An arginine on a helix of our target, a phage protein from Bartonella, meets a nanobody through a salt bridge, hydrogen bonds and packing all at once. That structure, like every structure and binding outcome here, is computed rather than measured, and may be mistaken.

Here is the target: MNTLFKLLSWLILLSLAGCEGFFAPPPGEVYGWLKPGADFTEVGKALLECGMPTPYDEDSENREVSINAKATIYACMIQAGFRYKDKAVSRVGGPCYTFKEENLPICQPGAVIPQRSVKKRLNSPFCKKSPVQPECKP

And here is the starting nanobody: EVKLVESGGGLVQPGGSLRLSCAASGFTFSIGIMGWYRQTPGKQRDLVADITRSGSTVYGDSVKGRFTISRDNTKNTVYLQMNSLKPEDTAVYYCAAPPRGRFLFSYWGQGTQVTVSS

In silico complex, binder last:
């Protein structure tokens, strides 16, 4: 009984070590957002629903996202009731403050901030590559 | 306390070369993708090049084949080798360094001016 449990524990640990990119500590973006009652899976769903191609850093799909699209995702997350944990960023109003000299379309008066979209999440590059992930359930 | 310091900008003739450097200090966390952006007055910053910690690179179409990005993870420094410079490359060049795992937020340098003119 104890030997089987120890063997299973070692197999689980080896499994996790062999899938570092999958089972490593959460990428910083899901870690950067809070909403009362939301776990990392709910944050990941919201990011994908707001247009983030994958909730993890360093994937090629995220690298081509424009600064305006990044500001749009940020605005969508705020509109959905999430707050950004970094106080320096949240105090000044996020990307629209940082890039105020760039006249980003999403930062203009009257810009329409998109709502979260389940369709966008389920069709994201992340969910197409890894449909079994918790973030990819309807 | 986080600082990004760009250097290596200046005035150069068309066809010339410059090497930009960006040194990152004050980080208490791993740096993710590091990159260079450029901005001309009245326009948003455009990606010039970025590089992951493992060395995978992306380049903007207008600089591909002329510019080379590299990084030294032991120094938290990213470099941009700019060859065959054109007047259209005239811009303020900014270094960006998000915390590893972050996508929507980056720390930015103050920028370095590159001017290509005869």
């Amino acid at each position: 009984m104890n030997t089987l449990f120890k063997l299973l524990s070692w197999l689980i640990l080896l499994s996790l070590a062999g899938c570092e990119g999958f089972f490593a500590p959460p990428p910083g973006e899901v870690y950067g957002w809070l909403k009362p009652g939301a776990d990392f899976t709910e944050v990941g769903k919201a990011l994908l629903e707001c247009g983030m191609p994958t909730p993890y850093d360093e994937d090629s799909e995220n690298r081509e996202v424009s600064i305006n699209a990044k500001a749009t995702i940020y605005a969508c997350m705020i509109q959905a009731g999430f707050r950004y944990k970094d106080k320096a960023v949240s105090r000044v109003g996020g990307p629209c403050y940082t890039f105020k000299e760039e006249n980003l379309p999403i930062c203009q008066p009257g810009a329409v901030i998109p709502q979260r979209s389940v369709k966008k999440r389920l069709n994201s590059p992340f969910c197409k590559k890894s449909p079994v992930q918790p973030e990819c359930k309807p | 306390e986080v600082k990004l310091v760009e250097s290596g900008g200046g005035l150069v003739q068309p066809g010339g070369s410059l090497r930009l450097s960006c040194a990152a200090s004050g980080f208490t966390f791993s740096i993710g993708i590091m990159g260079w952006y450029r901005q001309t007055p009245g326009k948003q910053r455009d990606l010039v090049a970025d590089i992951t910690r493992s060395g995978s690179t992306v380049y903007g179409d207008s600089v591909k084949g002329r510019f080379t990005i590299s990084r030294d993870n032991t120094k938290n420094t990213v470099y941009l080798q700019m060859n065959s410079l054109k007047p259209e490359d005239t811009a303020v060049y900014y270094c960006a360094a998000p915390p590893r795992g972050r996508f929507l937020f980056s720390y930015w340098g103050q920028g370095t001016q590159v001017t290509v003119s005869s």

The arginine is target R63, surrounded by binder I33, D50, S56 and V58. The binder's CDR3 loop lays F103 and L104 near target E29 and K70, while its framework reaches target F99 and E102. Numbering is sequential along each chain, and each variant is made from the best design so far, which I call the parent.

We begin with R to M at position 102, in CDR3. Predicted engagement of the target wanes. The parent's arginine hydrogen-bonds to target Y84, and methionine has no equivalent donor. That may be the cost, though the variant has no reliable placement to inspect.

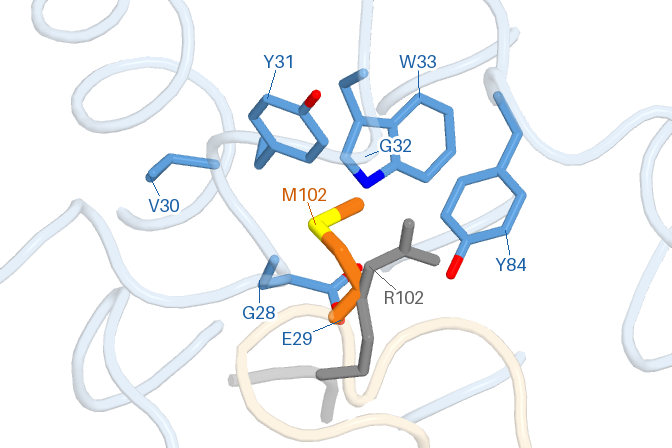
R to M at position 102, overlaid on the parent's pose, with the old side chain gray, the new one orange, and target residues including E29, W33 and Y84 blue. Each close-up shows one of several predicted models, with close polar atoms joined by dashes; a bond that most other predictions lack is treated as absent in the text.

Next come two edits together, I to K at position 33 in CDR1 and S to E at position 56 in CDR2. I'd call the pair a loser for predicted binding. In the parent, I33 rests against target E58 and R63, and S56 hydrogen-bonds to that arginine. The new contacts are uncertain. Two added charges might disturb this arrangement, but I can't blame either alone.

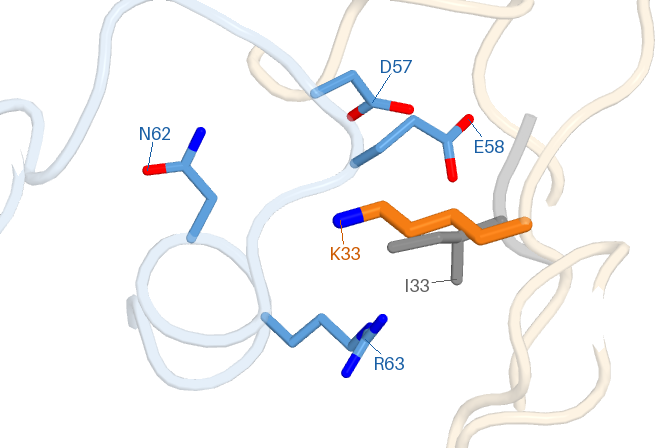
I to K at position 33, with target D57, E58, N62 and R63.

With Y to T at position 107, in CDR3, the binder is a weaker predicted hit than the parent. The tyrosine only grazes target D86, and the variant can't be placed with confidence, so the contacts leave this loss unexplained.

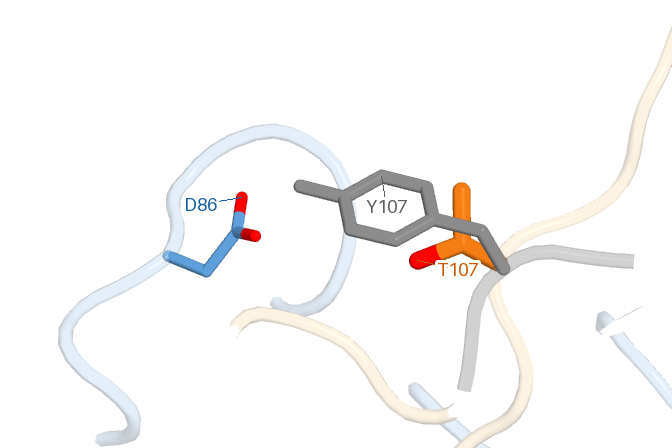
Y to T at position 107, with target D86.

The computed outcome of G to I at position 101 is a loss of engagement. This CDR3 glycine hydrogen-bonds, backbone to backbone, with target G28 and E29. The variant's position is unresolved, but I suspect a bulky, branched residue hinders so close an approach.

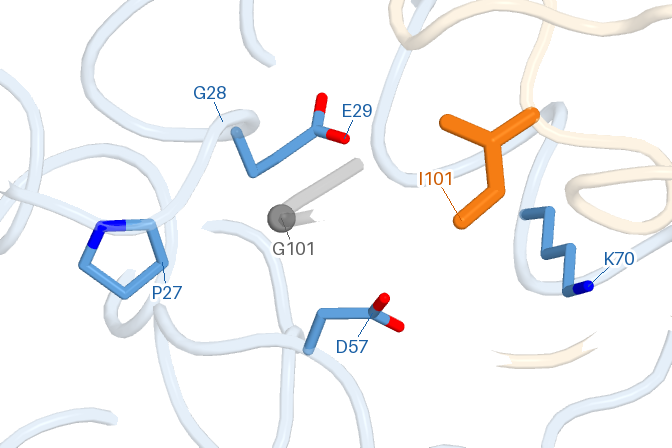
G to I at position 101, overlaid on the parent's pose near target P27, G28 and E29.

Now take T to S at position 52, in CDR2. Modelled engagement intensifies, and this becomes the parent. Threonine brushes target E58 and R63, whereas serine brushes only R63. Elsewhere, binder G101 gains a backbone hydrogen bond to target E58, and binder F103 meets target I73. Perhaps removing a methyl group lets the loops settle differently.

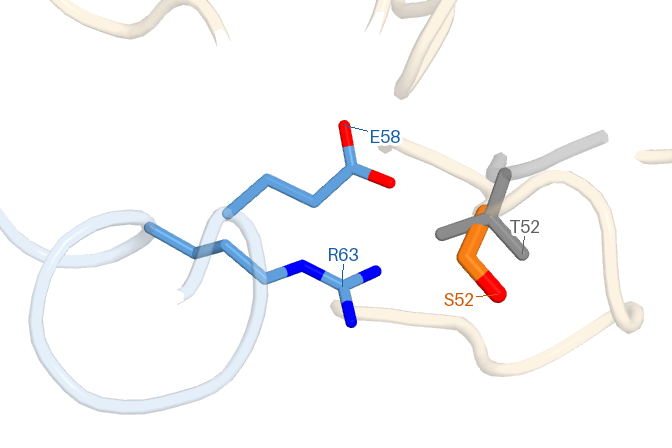
T to S at position 52, with target E58 and R63.

What about R to S at position 100, in CDR3? I'd call it a loser for predicted binding. The arginine has only glancing contact with target P27 and E58, and the serine variant gives no dependable arrangement, so the cause remains unclear.

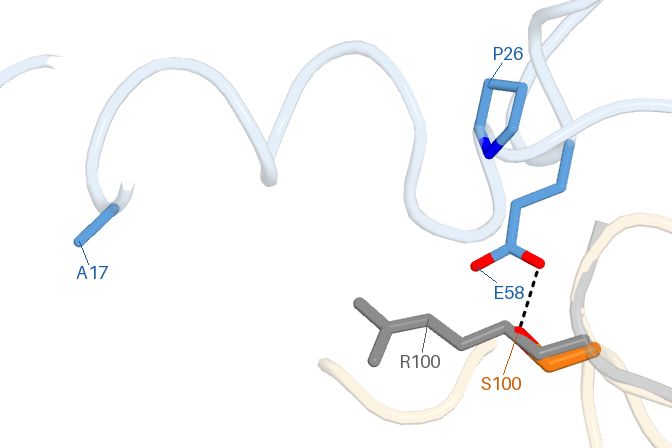
R to S at position 100, with target A17, P26 and E58.

With P to R at position 98, also in CDR3, we have a stronger predicted hit than the parent, and we keep the edit. Proline makes no lasting target contact, while arginine sits near target R63 and K70, whose like charges hardly explain a gain. Elsewhere, binder Q44 gains a hydrogen bond to the backbone of target N68, binder D50 packs against target R63, and the backbone of binder F103 bonds to target K70. Replacing proline may free the loop to adjust.

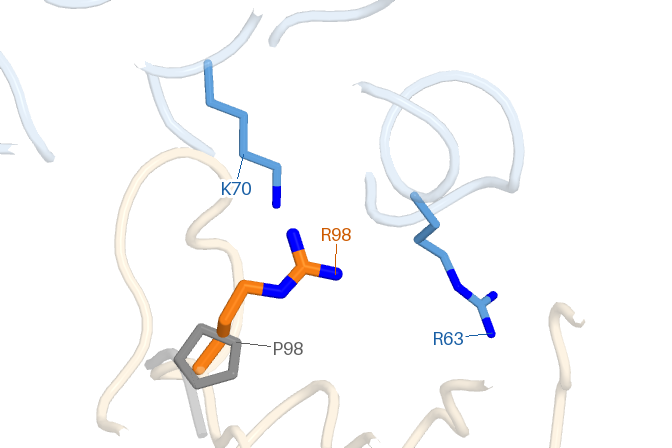
P to R at position 98, with target R63 and K70.

For S to R at position 54 in CDR2, together with L to F at position 104 in CDR3, the computed outcome is improved engagement. Both edits carry forward. Position 54 has no consistent target contact before or after. At 104, phenylalanine retains leucine's backbone hydrogen bond to target E29 and its packing against E29, W33 and I73, but trades target K70 for L47, Y74 and Y84. The ring plausibly fills this largely hydrophobic pocket better, though the pair alone can't establish that. Binder R102 also gains a salt bridge to target D86, while binder G101 loses hydrogen bonds to target E29 and E58.

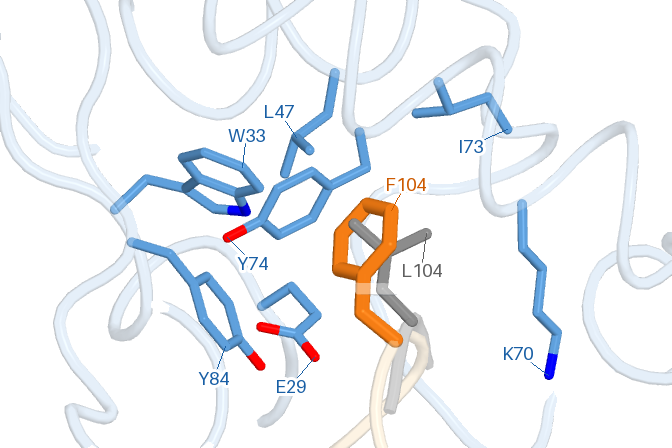
L to F at position 104, among target W33, L47, I73, Y74 and Y84.

Now consider D to L at position 50, in CDR2. Predicted engagement falls sharply. The aspartate lies against target R63 and forms a salt bridge with it. The variant has no trustworthy pose, but leucine cannot supply that negative charge, which is a likely reason.

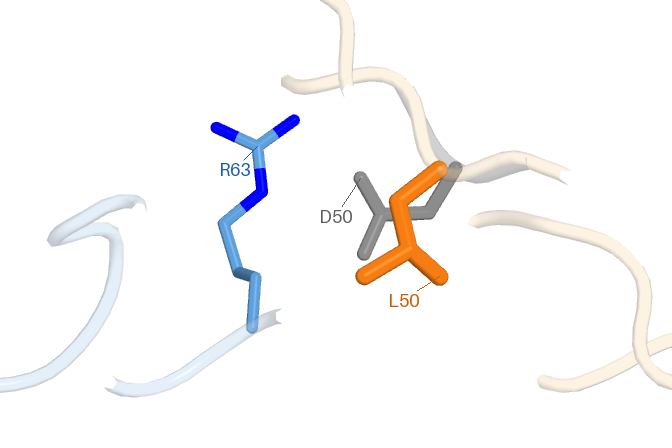
D to L at position 50, overlaid on the parent's pose beside target R63.

Then we have T to I at position 28, in CDR1, with F to L at position 104. I'd call this a heavy loser for predicted binding. Neither residue at 28 holds a target contact. Leucine at 104 regains target K70 but loses L47 and Y84. Binder R54 gains a salt bridge to target E58, while binder R102 loses one to target E29. I suspect poorer pocket filling, though the edits aren't separated here.

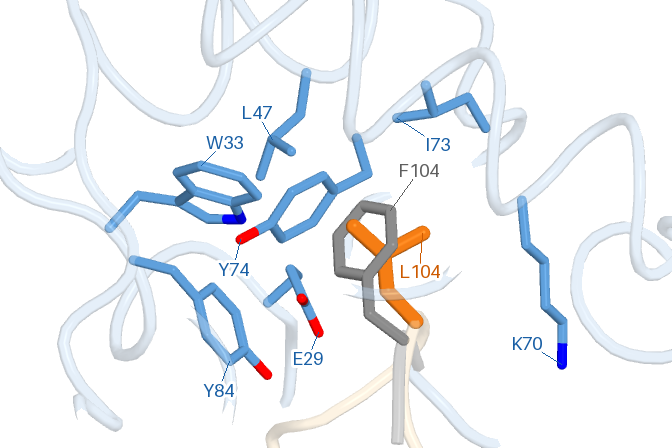
F to L at position 104, with target W33, L47, K70 and Y84.

The binder with R to T at position 98 and F to L at position 103 is a far weaker predicted hit than the parent. Threonine removes the like charge near target K70 and makes no stable contact. Leucine at 103 keeps target E29, M52, N62 and K70 as neighbours, but loses V65, I73 and the backbone hydrogen bond to K70. Reduced packing could explain the result, although either edit may contribute.

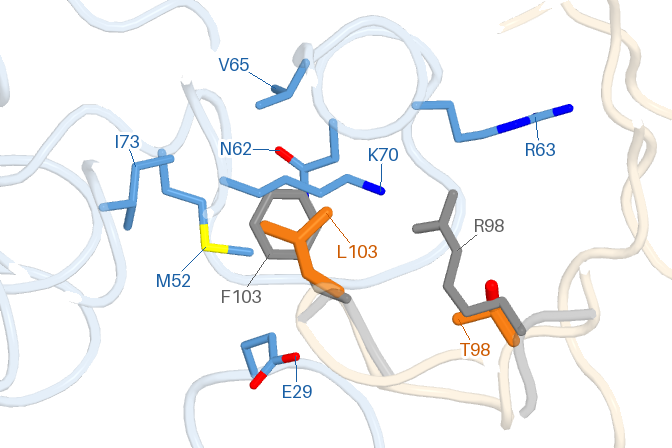
R to T at position 98 and F to L at position 103, with target M52, V65, K70 and I73.

For F to L at position 104 alone, the computed outcome is a large loss of engagement. Leucine keeps the backbone bond to target E29 and picks up K70, but gives up target L47, Y74 and Y84. Because binder R54 stays, this isolates the phenylalanine's value and supports the idea that the pocket favors the larger ring.

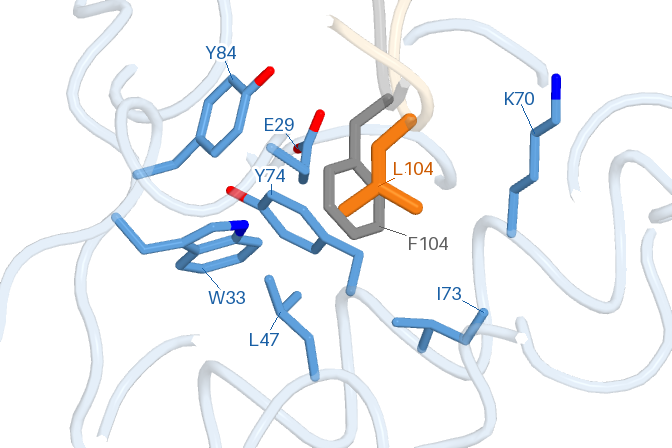
F to L at position 104, with target E29, L47, Y74 and Y84.

Combine R to Q at position 98 with F to L at position 104, and modelled engagement wanes. Neutral glutamine just skims target K70, while leucine again misses target L47, Y74 and Y84. Binder R102 also loses its links to target E29 and Y84. The drop is less severe than with leucine alone, so glutamine may compensate somewhat, but we keep the parent.

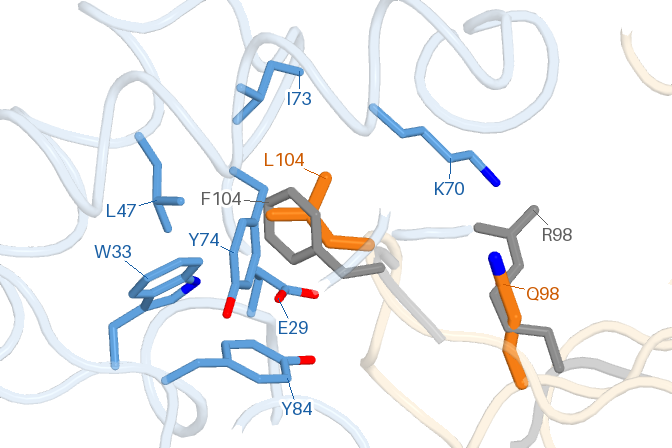
R to Q at position 98 and F to L at position 104, with target L47, K70, Y74 and Y84.

How about T to I at position 57, in CDR2? I'd call it about neutral for predicted binding, and the parent stays. Either side chain makes only faint contact with target R63, which suggests the interface asks little of this position.

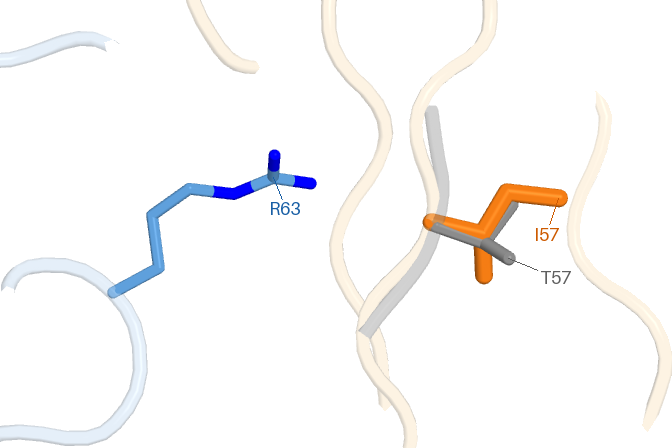
T to I at position 57, with target R63.

With D to Y at position 50, the binder is a much weaker predicted hit than the parent. Tyrosine's contacts can't be assigned reliably, but like leucine it is bulkier than aspartate and uncharged. Both results point toward a compact, acidic partner for target R63.

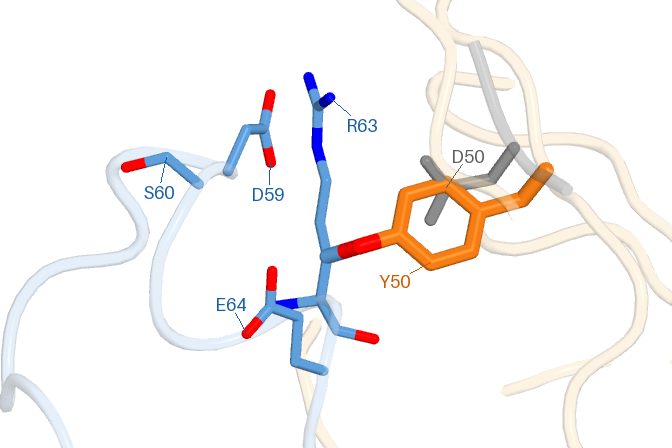
D to Y at position 50, with target D59, S60, R63 and E64.

For R to Y at position 102 with F to I at position 103, the computed outcome is a large loss of engagement. The parent's R102 forms salt bridges with target E29 and D86 and a hydrogen bond with Y84, while its F103 spreads across target M52, V65, I73 and their neighbours. No convincing complex emerges for the variant. Losing the charge, the ring or both could be responsible.

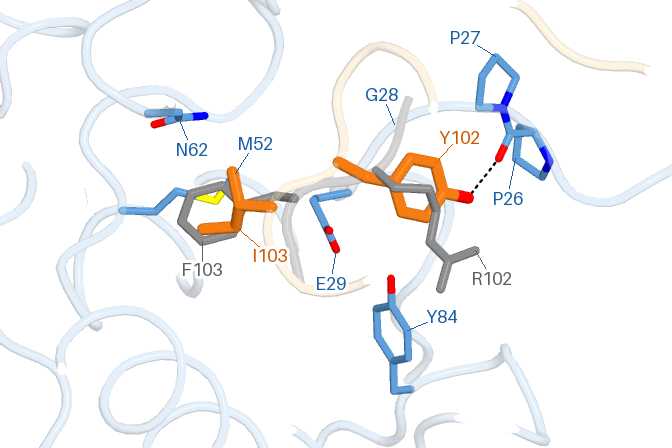
R to Y at position 102 and F to I at position 103, with target E29, M52, N62 and Y84.

The best design, then, carries T to S at position 52, S to R at position 54, P to R at position 98 and L to F at position 104. It is predicted to bind far better than the start, with a confidently modelled interface.

Here is its sequence: EVKLVESGGGLVQPGGSLRLSCAASGFTFSIGIMGWYRQTPGKQRDLVADISRRGSTVYGDSVKGRFTISRDNTKNTVYLQMNSLKPEDTAVYYCAARPRGRFFFSYWGQGTQVTVSS

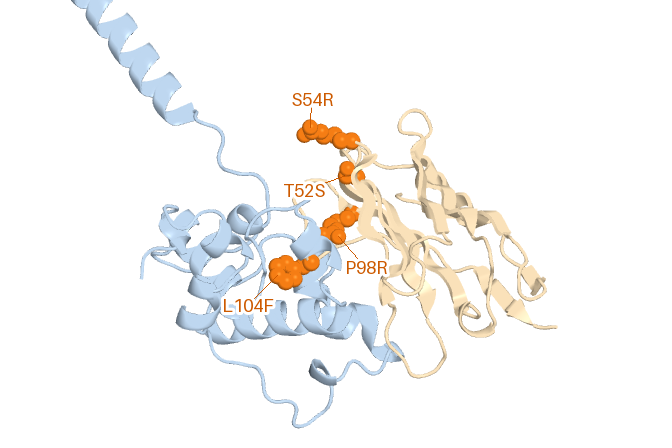
The whole final complex, with the target pale blue, the binder pale orange, and side chains that differ from the start as orange spheres.

So what does this target want? The predictions favor phenylalanine at binder position 104, in the pocket lined by target W33, L47, I73, Y74 and Y84. Phenylalanine at binder 103 also looks useful, though that evidence comes only from paired edits. They favor complementary charges as well, with binder R102 facing target E29 and D86, and binder D50 facing target R63 alongside the hydrogen-bonding binder S56. The framework adds contacts, untested here, from binder R45 and W108 to the patch around target F99 and E102.

Around these anchors, the predictions prefer serine to threonine at binder position 52 and arginine to proline at 98, probably for indirect reasons. They support keeping binder G101, R100 and Y107. They discourage bulky, uncharged residues at 50, shrinking 104 to leucine, removing the charge at 102, and introducing lysine at 33 together with glutamate at 56.